Minibinder designs against the exodeoxyribonuclease 7 small subunit from Ignavibacteria

The binder covered a long, helical surface on the target, the small subunit of exodeoxyribonuclease 7 from Ignavibacteria. Leucines, valines and aromatic side chains lined this surface, with glutamates and lysines among them. The starting design, a 73-residue minibinder, met it with its second and third helices. All structures and binding outcomes here were computed, and none was tested by experiment.

Target sequence: MAAKEEGFEYSLKRLQQIVETLEEGAVSLEDVMKMYEEGVELSKRCLMQLQQVELRLKKLSKEMNGRFQLSDEALKE

Starting binder sequence: MSEEIIKKLDEMLEKYAKEPDSPFSKQARLLLRALKTFYKYPKKFGGDTDEVEKLAESVLKTMENILKILEKK

In silico complex, binder last:
């Protein structure tokens, strides 16, 4: 099973190439449509990875809040 | 119209530009720039602007949530 980091990094690199090419504007209409479709697909993949990052950060935040609550209660006592 | 989503993308780009230069912040800015590009040229791309708009809204929400967690306050 490939690591999600490997797929995410590849998707970002390809997305960067697509964006740079489209911004330059020296691309045929047919190629623009292909790159647009690929770019949207890659962007969806990037969103999924961002959502995984968000989920990991939420779990980390809960762990820190639990530790803070424990420490804070101890001080009050 | 299209100005509203572009404005939101630009605002998020500015927020991530203030973050320390890291692989994550660079990746976030690239995605935001990409969505801005795909949204600005809908007729040239021949694509469904509604799909790009929904995608951009989801990305903006996710990125905003991440910033809130990182700020802790």
């Amino acid at each position: 099973m490939a690591a999600k980091e490997e797929g995410f990094e590849y998707s970002l690199k390809r997305l960067q190439q697509i964006v740079e090419t489209l911004e330059e504007g020296a691309v045929s209409l047919e190629d623009v449509m292909k790159m647009y479709e690929e770019g949207v697909e890659l962007s969806k993949r990037c969103l999924m990875q961002l959502q995984q990052v968000e989920l990991r950060l939420k779990k980390l935040s809960k762990e820190m809040n639990g530790r803070f609550q424990l420490s804070d209660e101890a001080l009050k006592e | 119209m299209s100005e509203e989503i572009i404005k939101k993308l630009d605002e998020m780009l500015e927020k991530y530009a203030k973050e320390p230069d890291s692989p994550f912040s660079k990746q976030a800015r690239l995605l935001l720039r990409a969505l801005k590009t795909f949204y600005k040229y809908p007729k040239k791309f021949g694509g469904d602007t509604d799909e790009v708009e929904k995608l951009a809204e989801s990305v903006l929400k996710t990125m905003e949530n991440i910033l809130k967690i990182l700020e802790k306050k």

A script chose the edits, all in the binder. Each design was made from and compared with the reference, meaning the best design so far, initially the starting one. Residues are the binder's unless identified as the target's.

1. In our computational screen, phenylalanine in place of Leu30, isoleucine in place of Ala34, methionine in place of Asp48 and valine in place of Ile69 were together predicted to weaken binding. On helix 2, Ile34 added target Val19, and in the loop Met48 settled against target Tyr36. However, the shorter Val69 on helix 3 lost target Lys58, Phe38 left target Leu22, and the salt bridge from Arg33 to target Glu23 broke. The starting design remained the reference.

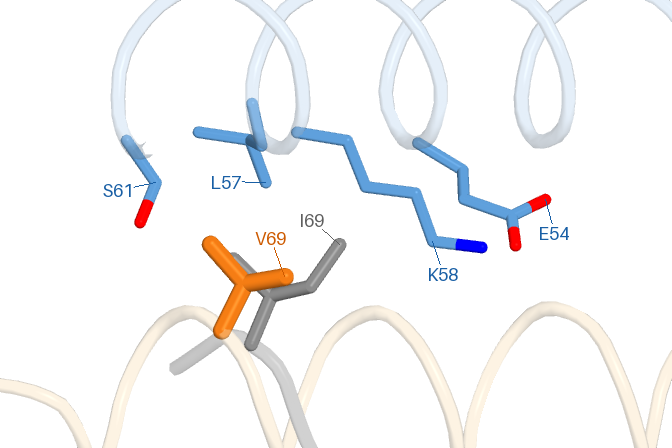
Valine in place of Ile69, with the old side chain gray, the new one orange, and target Glu54, Leu57, Lys58 and Ser61 blue. The close-ups each come from a single predicted structure, whose polar contacts are dashed; the text counts only contacts that most of the models share.

2. With glutamine in place of Arg33, valine in place of both Leu55 and Ile66, and glutamate in place of Leu70, the binder was expected to hold the target about as tightly as the reference did. The salt bridge at 33 disappeared, and along helix 3, Val55, Val66 and Glu70 gave up target Leu47, Val53 and Leu57, respectively. New packing of Thr37 and Phe38 against target Val19 may have compensated. The edits were not kept.

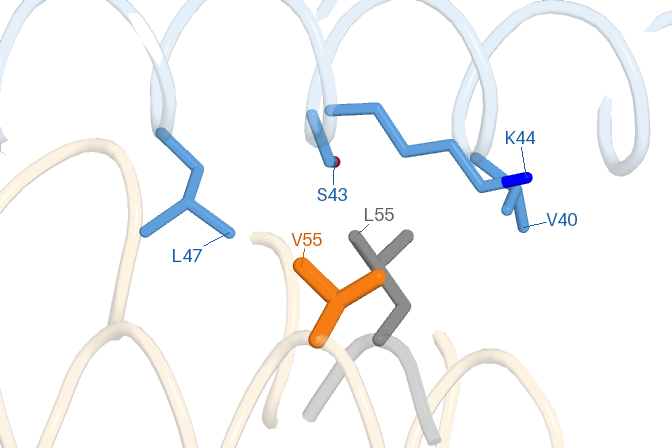
Valine in place of Leu55, beside target Val40, Ser43, Lys44 and Leu47.

3. The design with isoleucine in place of Gln27, asparagine in place of Arg33, lysine in place of Phe38 and methionine in place of Val52 showed poorer predicted binding and was dropped. Phe38, on helix 2, had nestled among target Leu15, Ile18, Leu22, Tyr36, Gly39 and Val40. Lysine made no lasting contact, plausibly because its charge suited this greasy pocket poorly. The pose shifted, taking Ile27 from target Phe8 and Leu12 to Ser43, and Asn33 to target Tyr36.

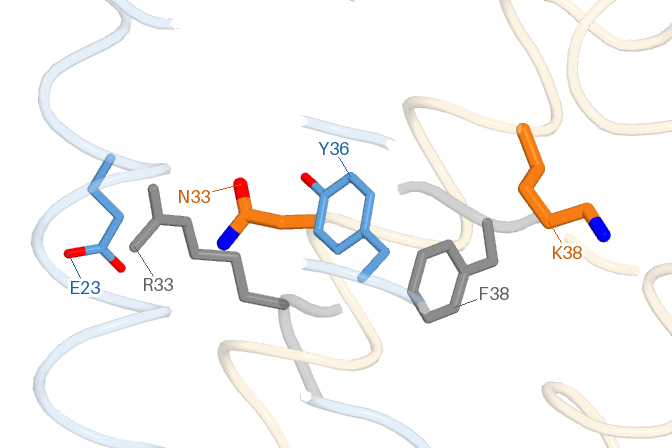
Lysine in place of Phe38 and asparagine in place of Arg33, with target Glu23 and Tyr36 and the old binder laid onto the new pose.

4. Arginine in place of Lys26, valine in place of Leu31, isoleucine in place of Gly47 and leucine in place of Ile69 were predicted to leave binding essentially unchanged. Ile47 gave the loop a hydrophobic side chain against target Met33 and Tyr36, whereas Val31 on helix 2 kept target Cys46 but lost Ser43. Leu69 preserved the isoleucine's contacts, and Arg26 stayed clear of the target. Gain and loss may have cancelled, and the reference stood.

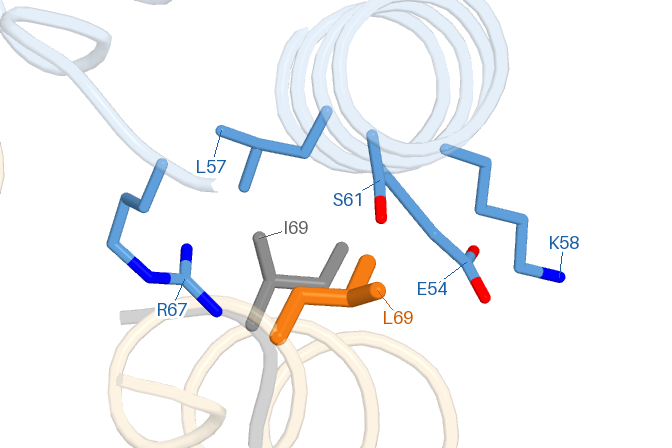
Leucine in place of Ile69, near target Glu54, Leu57, Lys58 and Ser61.

5. With lysine in place of Leu30, proline in place of Ala34, leucine in place of Phe45 and serine in place of Glu51, the modelled binder held on far more loosely than the reference and was discarded. Ser51 could not maintain the salt bridge to target Lys44, Arg33 lost its own, and Leu45 no longer reached target Tyr36. Proline may also have distorted helix 2, while Lys30 put a charge beside target Leu12.

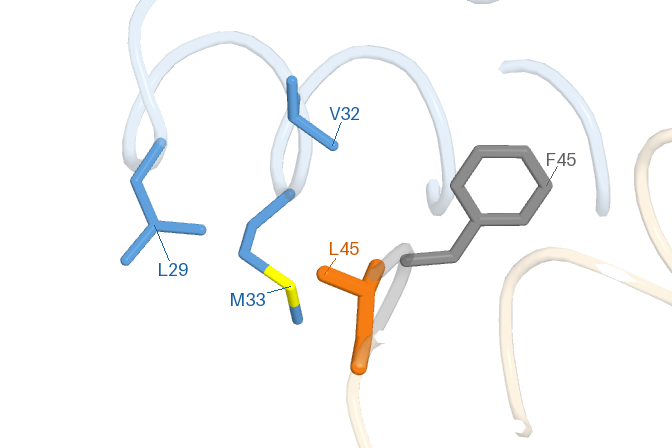
Leucine in place of Phe45, by target Leu29, Val32 and Met33, with the old binder laid onto the new pose.

6. The design carrying methionine in place of Leu30, alanine in place of Lys44, phenylalanine in place of Leu55 and valine in place of Ile69 showed poorer computed binding and was set aside. Flexible Met30 added target Leu15 and Val19, Ala44 met target Tyr36, and Phe55 retained the leucine's partners. Against that, Glu51 lost its salt bridge, possibly crowded by the neighboring ring, and Val69 again fell short of target Lys58.

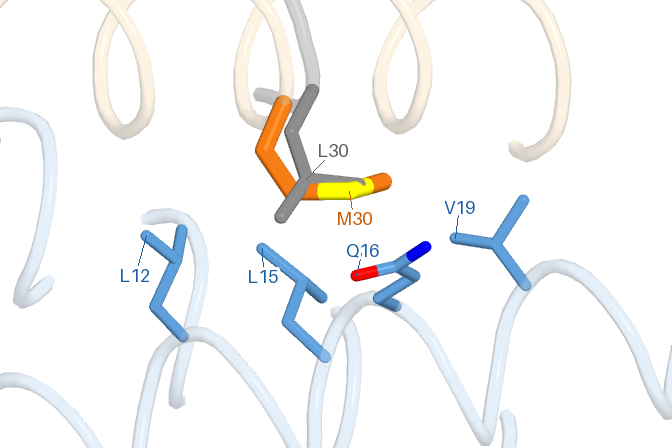
Methionine in place of Leu30, among target Leu12, Leu15, Gln16 and Val19.

7. In the screen, arginine in place of Leu30, leucine in place of Ala34, histidine in place of Phe38 and proline in place of Gly47 were predicted to weaken binding greatly. No reliable pose emerged, so new contacts could not be read. Charge at 30, bulk at 34 and a polar ring at 38 may all have spoiled the fit of helix 2 against the target's leucines. The reference stayed.

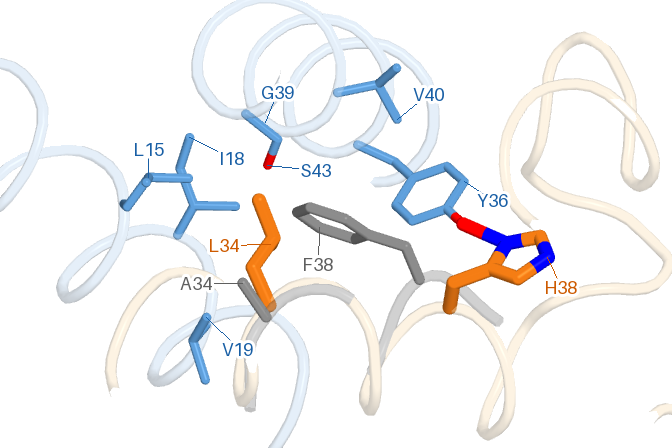
Histidine in place of Phe38 and leucine in place of Ala34, with target Leu15, Ile18, Val19 and Tyr36.

8. Given tyrosine in place of Leu31, asparagine in place of Arg33, leucine in place of Gly47 and valine in place of Leu55, the binder was expected to grip about as tightly as the reference. Tyr31 spread across target Phe8, Leu12, Leu15, Cys46 and Leu50 and hydrogen-bonded to the target backbone at Ser43 and Leu47, so this site had room for a ring. Leu47 in the binder's loop reached target Met33 and Tyr36. Losses at positions 30, 33 and 70 perhaps offset these gains, and nothing was carried forward.

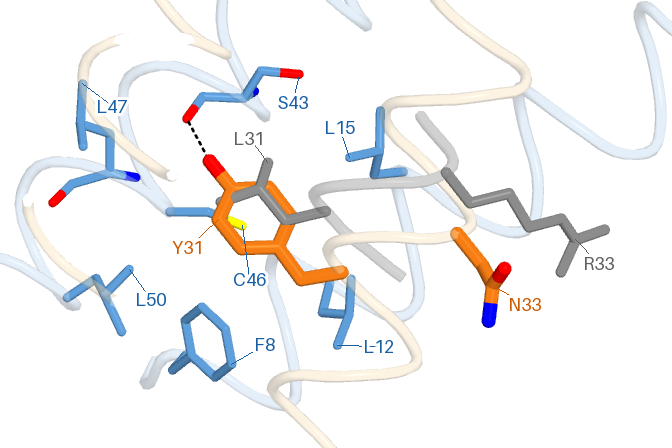
Tyrosine in place of Leu31 and asparagine in place of Arg33, with target Phe8, Leu12, Ser43 and Leu47.

9. The design with isoleucine in place of Arg33, tyrosine in place of Phe38, valine in place of Phe45 and leucine in place of Lys72 showed about the same predicted binding and was not adopted. Tyr38 traded target Leu15, Ile18 and Leu22 for hydrogen bonds to target Ser43 and the Gly39 backbone, which probably accommodated its hydroxyl. Ile33 and Val45 only grazed the target, and Leu72 made no lasting contact. Once more, the salt bridge at 33 appeared dispensable.

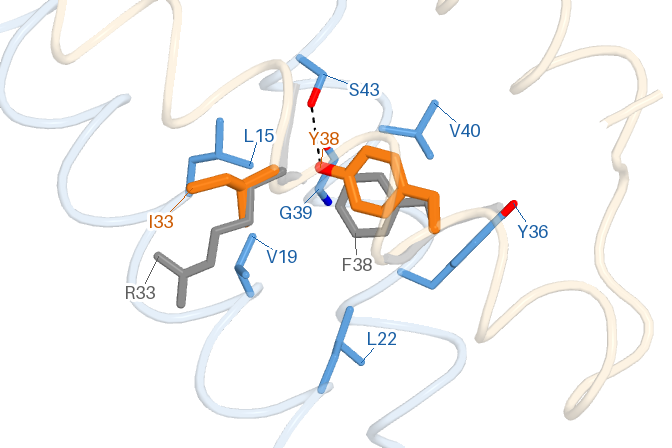
Tyrosine in place of Phe38 and isoleucine in place of Arg33, with target Val19, Tyr36, Gly39 and Ser43.

10. Phenylalanine in place of Leu30, lysine in place of Leu31, aspartate in place of Glu51 and tyrosine in place of Leu55 were predicted to weaken binding sharply and were dropped. The binder could not be placed with confidence. Lys31 may have brought a charge into the snug site by target Ser43 and Cys46, while the shorter Asp51 and bulkier Tyr55 may have upset the pairing with target Lys44.

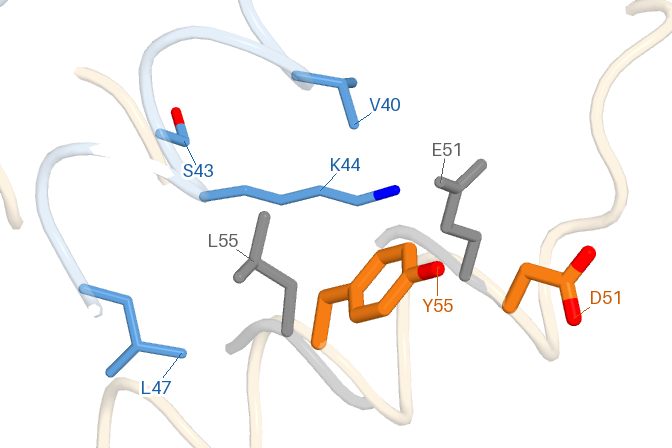
Tyrosine in place of Leu55 and aspartate in place of Glu51, laid onto the earlier pose beside target Val40, Ser43, Lys44 and Leu47.

11. With phenylalanine in place of Pro23, valine in place of Tyr41, leucine in place of Ile69 and glutamine in place of Lys73, the modelled binder held on more tightly and became the reference. On helix 2, Val41 packed against target Val32 and Tyr36, where tyrosine had made no stable contact. Phe38 gained target Val19 and Glu51 gained target Val40, suggesting closer seating. Leu69 kept the same partners, and Phe23 and Gln73 did not engage the target. No edit was tested alone.

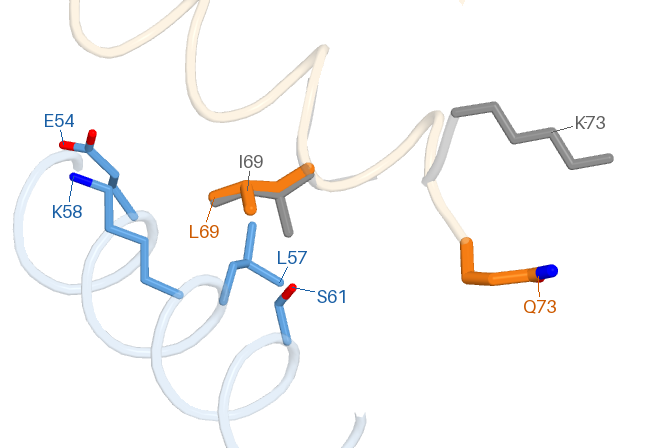
Leucine in place of Ile69 and glutamine in place of Lys73, with target Glu54, Leu57, Lys58 and Ser61.

12. The design with asparagine in place of Gln27, lysine in place of Phe38, glutamate in place of Ile66 and serine in place of Leu70 showed far poorer predicted binding and was discarded. It had no dependable pose. Charged or polar groups had replaced hydrophobic ones both in the Phe38 pocket and along target Val53 and Leu57, probably weakening both helices' hold. Glu66 may also have repelled target Glu54.

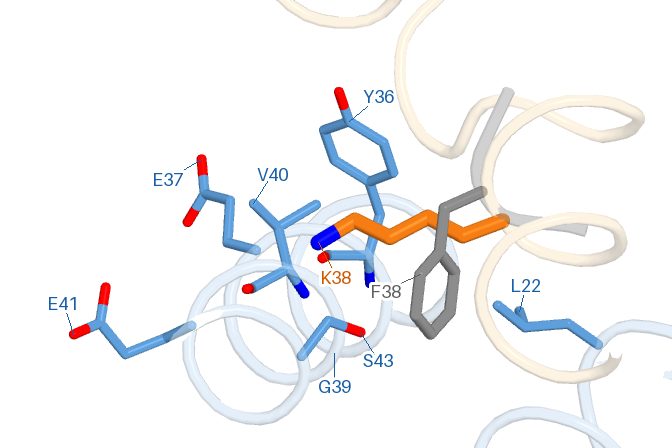
Lysine in place of Phe38, laid onto the earlier pose near target Leu22, Tyr36, Gly39 and Val40.

13. In the screen, methionine in place of Leu30, leucine in place of Phe38, arginine in place of Ser58 and alanine in place of Thr62 were predicted to leave binding much as it was. Leu38 retained only target Tyr36 and Gly39, Met30 matched the old contacts, and Ala62 merely brushed the target. Arg58 lay against target Leu47 and Phe23 reached target Glu9, perhaps compensating. A smaller hydrophobic residue at 38 was thus tolerated here, though the reference stayed.

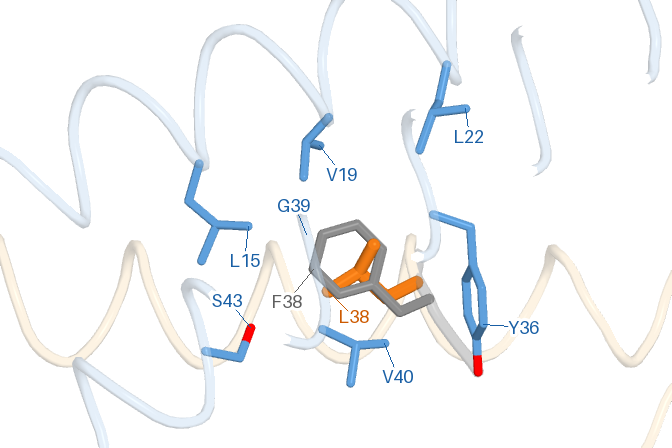
Leucine in place of Phe38, among target Leu15, Leu22, Tyr36 and Gly39.

14. With asparagine in place of Leu30, arginine in place of Leu31, histidine in place of Leu55 and tryptophan in place of Met63, the binder was expected to hold far more loosely than the reference. No trustworthy complex was obtained, and the edits were dropped. The leucines had covered target Leu12, Cys46 and Leu47, where polar groups would probably be costly to bury. Trp63 may also have crowded target Leu50.

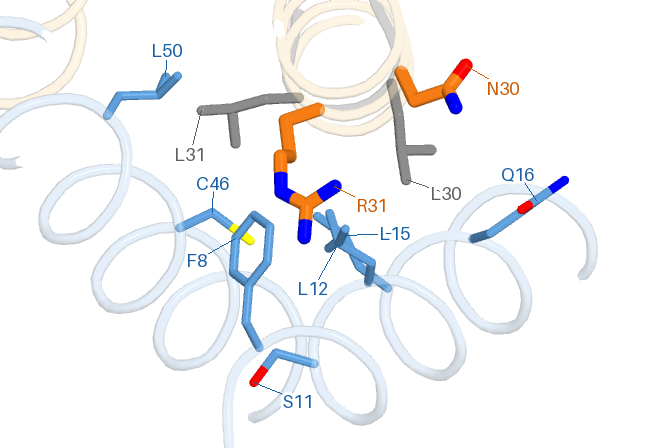
Arginine in place of Leu31 and asparagine in place of Leu30, laid onto the earlier pose by target Leu12, Leu15, Gln16 and Cys46.

15. The design with lysine in place of Leu31, methionine in place of Phe38, alanine in place of Val52 and threonine in place of Ser58 showed much poorer computed binding and was set aside. Helix 2 slid along the target: Met38 left its pocket for target Ser43, Cys46, Leu47 and Leu50, and Lys31 moved to target Leu50. Val41 and Phe45 lost contacts too. Since leucine had been tolerated at 38, the charge at 31 was a plausible cause, although it was not isolated.

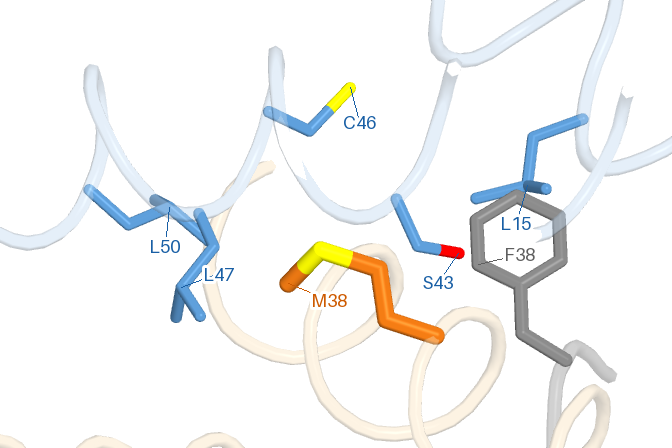
Methionine in place of Phe38, with target Ser43, Cys46, Leu47 and Leu50 and the old binder laid onto the new pose.

16. Arginine in place of Lys26, alanine in place of Gln27, methionine in place of Gly47 and aspartate in place of Ser58 were predicted to strengthen binding, giving a new reference. Met47 reached from the loop to target Met33 and Tyr36. Ala27 still touched target Phe8 and Leu12, and its small size may have let Phe23 settle on target Glu9 and Leu12. Arg26 and Asp58 made little or no contact. Isoleucine and leucine at 47 had made the same contacts without a net gain, so Met47 could not be credited alone.

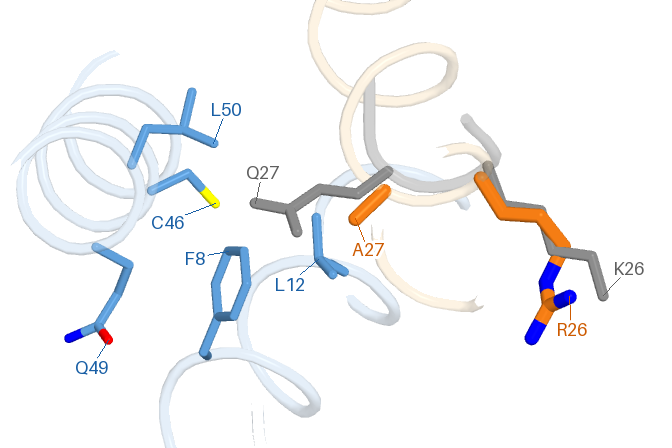
Alanine in place of Gln27 and arginine in place of Lys26, with target Phe8, Leu12, Cys46 and Leu50.

17. With tyrosine in place of Ser22, valine in place of Phe24, leucine in place of Met47 and valine in place of Asp58, the modelled binder held on more loosely than the reference and was not kept. Early in helix 2, Phe24 had rested on target Leu50, Leu70 and Leu75, whereas valine only skimmed target Leu50 and Val53. The loop's Leu47 lost target Tyr36, and Tyr22 found no partner. These losses apparently outweighed the packing of Val58 against target Leu47.

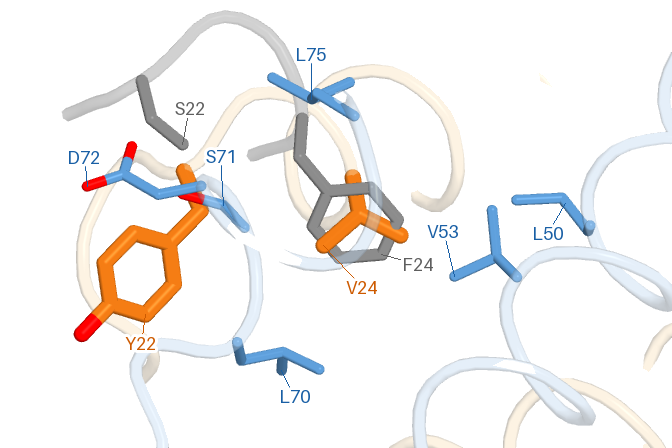
Valine in place of Phe24 and tyrosine in place of Ser22, with target Leu50, Val53, Leu70 and Leu75.

18. The design with serine in place of Met1, leucine in place of Phe24, valine in place of Pro42 and tyrosine in place of Phe45 showed better predicted binding and became the reference. Leu24 exchanged the ring's contacts for target Val53, Val42 stayed on target Tyr36, Tyr45 stayed on target Leu29 and Val32, and Ser1 was uninvolved. Contacts elsewhere were both gained and lost, leaving the improvement largely unexplained. Removing proline may have steadied helix 2.

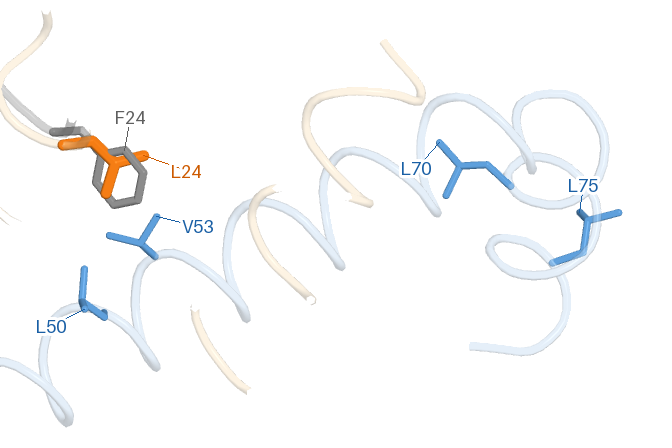
Leucine in place of Phe24, near target Leu50, Val53, Leu70 and Leu75.

The best design overall was design 18, which also carried the edits of designs 11 and 16. It had a confidently modelled interface and was predicted to bind far better than the starting design.

Final binder sequence: SSEEIIKKLDEMLEKYAKEPDSFLSRAARLLLRALKTFYKVVKKYGMDTDEVEKLAEDVLKTMENILKLLEKQ

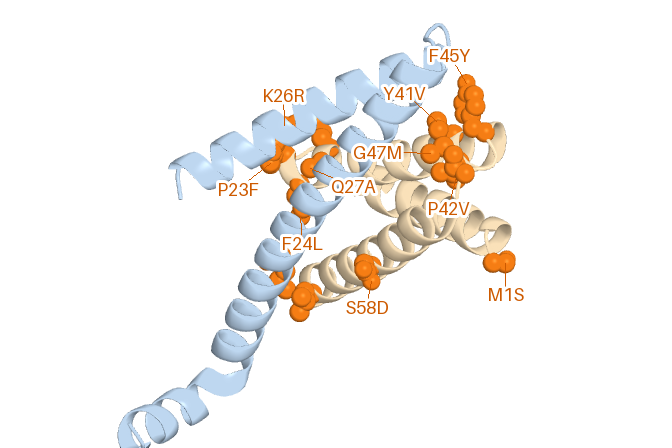
The final complex, with the target pale blue, the binder pale orange and side chains that differ from the start as orange spheres.

The predictions favored a continuous hydrophobic face on helix 2: leucines at 30 and 31 against target Leu12 and Cys46, small alanines at 27 and 34, and Phe38 in the pocket around target Leu15, Leu22 and Tyr36. Tyrosine at 31 and tyrosine or leucine at 38 were tolerated. The favored combinations extended this face with Phe23 over target Phe8 and Leu12, and with Val41, Val42, Tyr45 and Met47 around target Val32, Met33 and Tyr36.

On helix 3, the predictions favored Glu51 paired with target Lys44, an aliphatic residue at 55, and hydrophobic side chains at 59, 63, 66 and 69 along target Leu47, Leu50 and Leu57. The salt bridge from Arg33 to target Glu23 seemed optional. Edits always came in groups, so individual blame remained uncertain, but the predictions argued against positive charge at 30, 31 or 38, replacing Ala34, rings at 55, shortening Glu51 and valine at 69.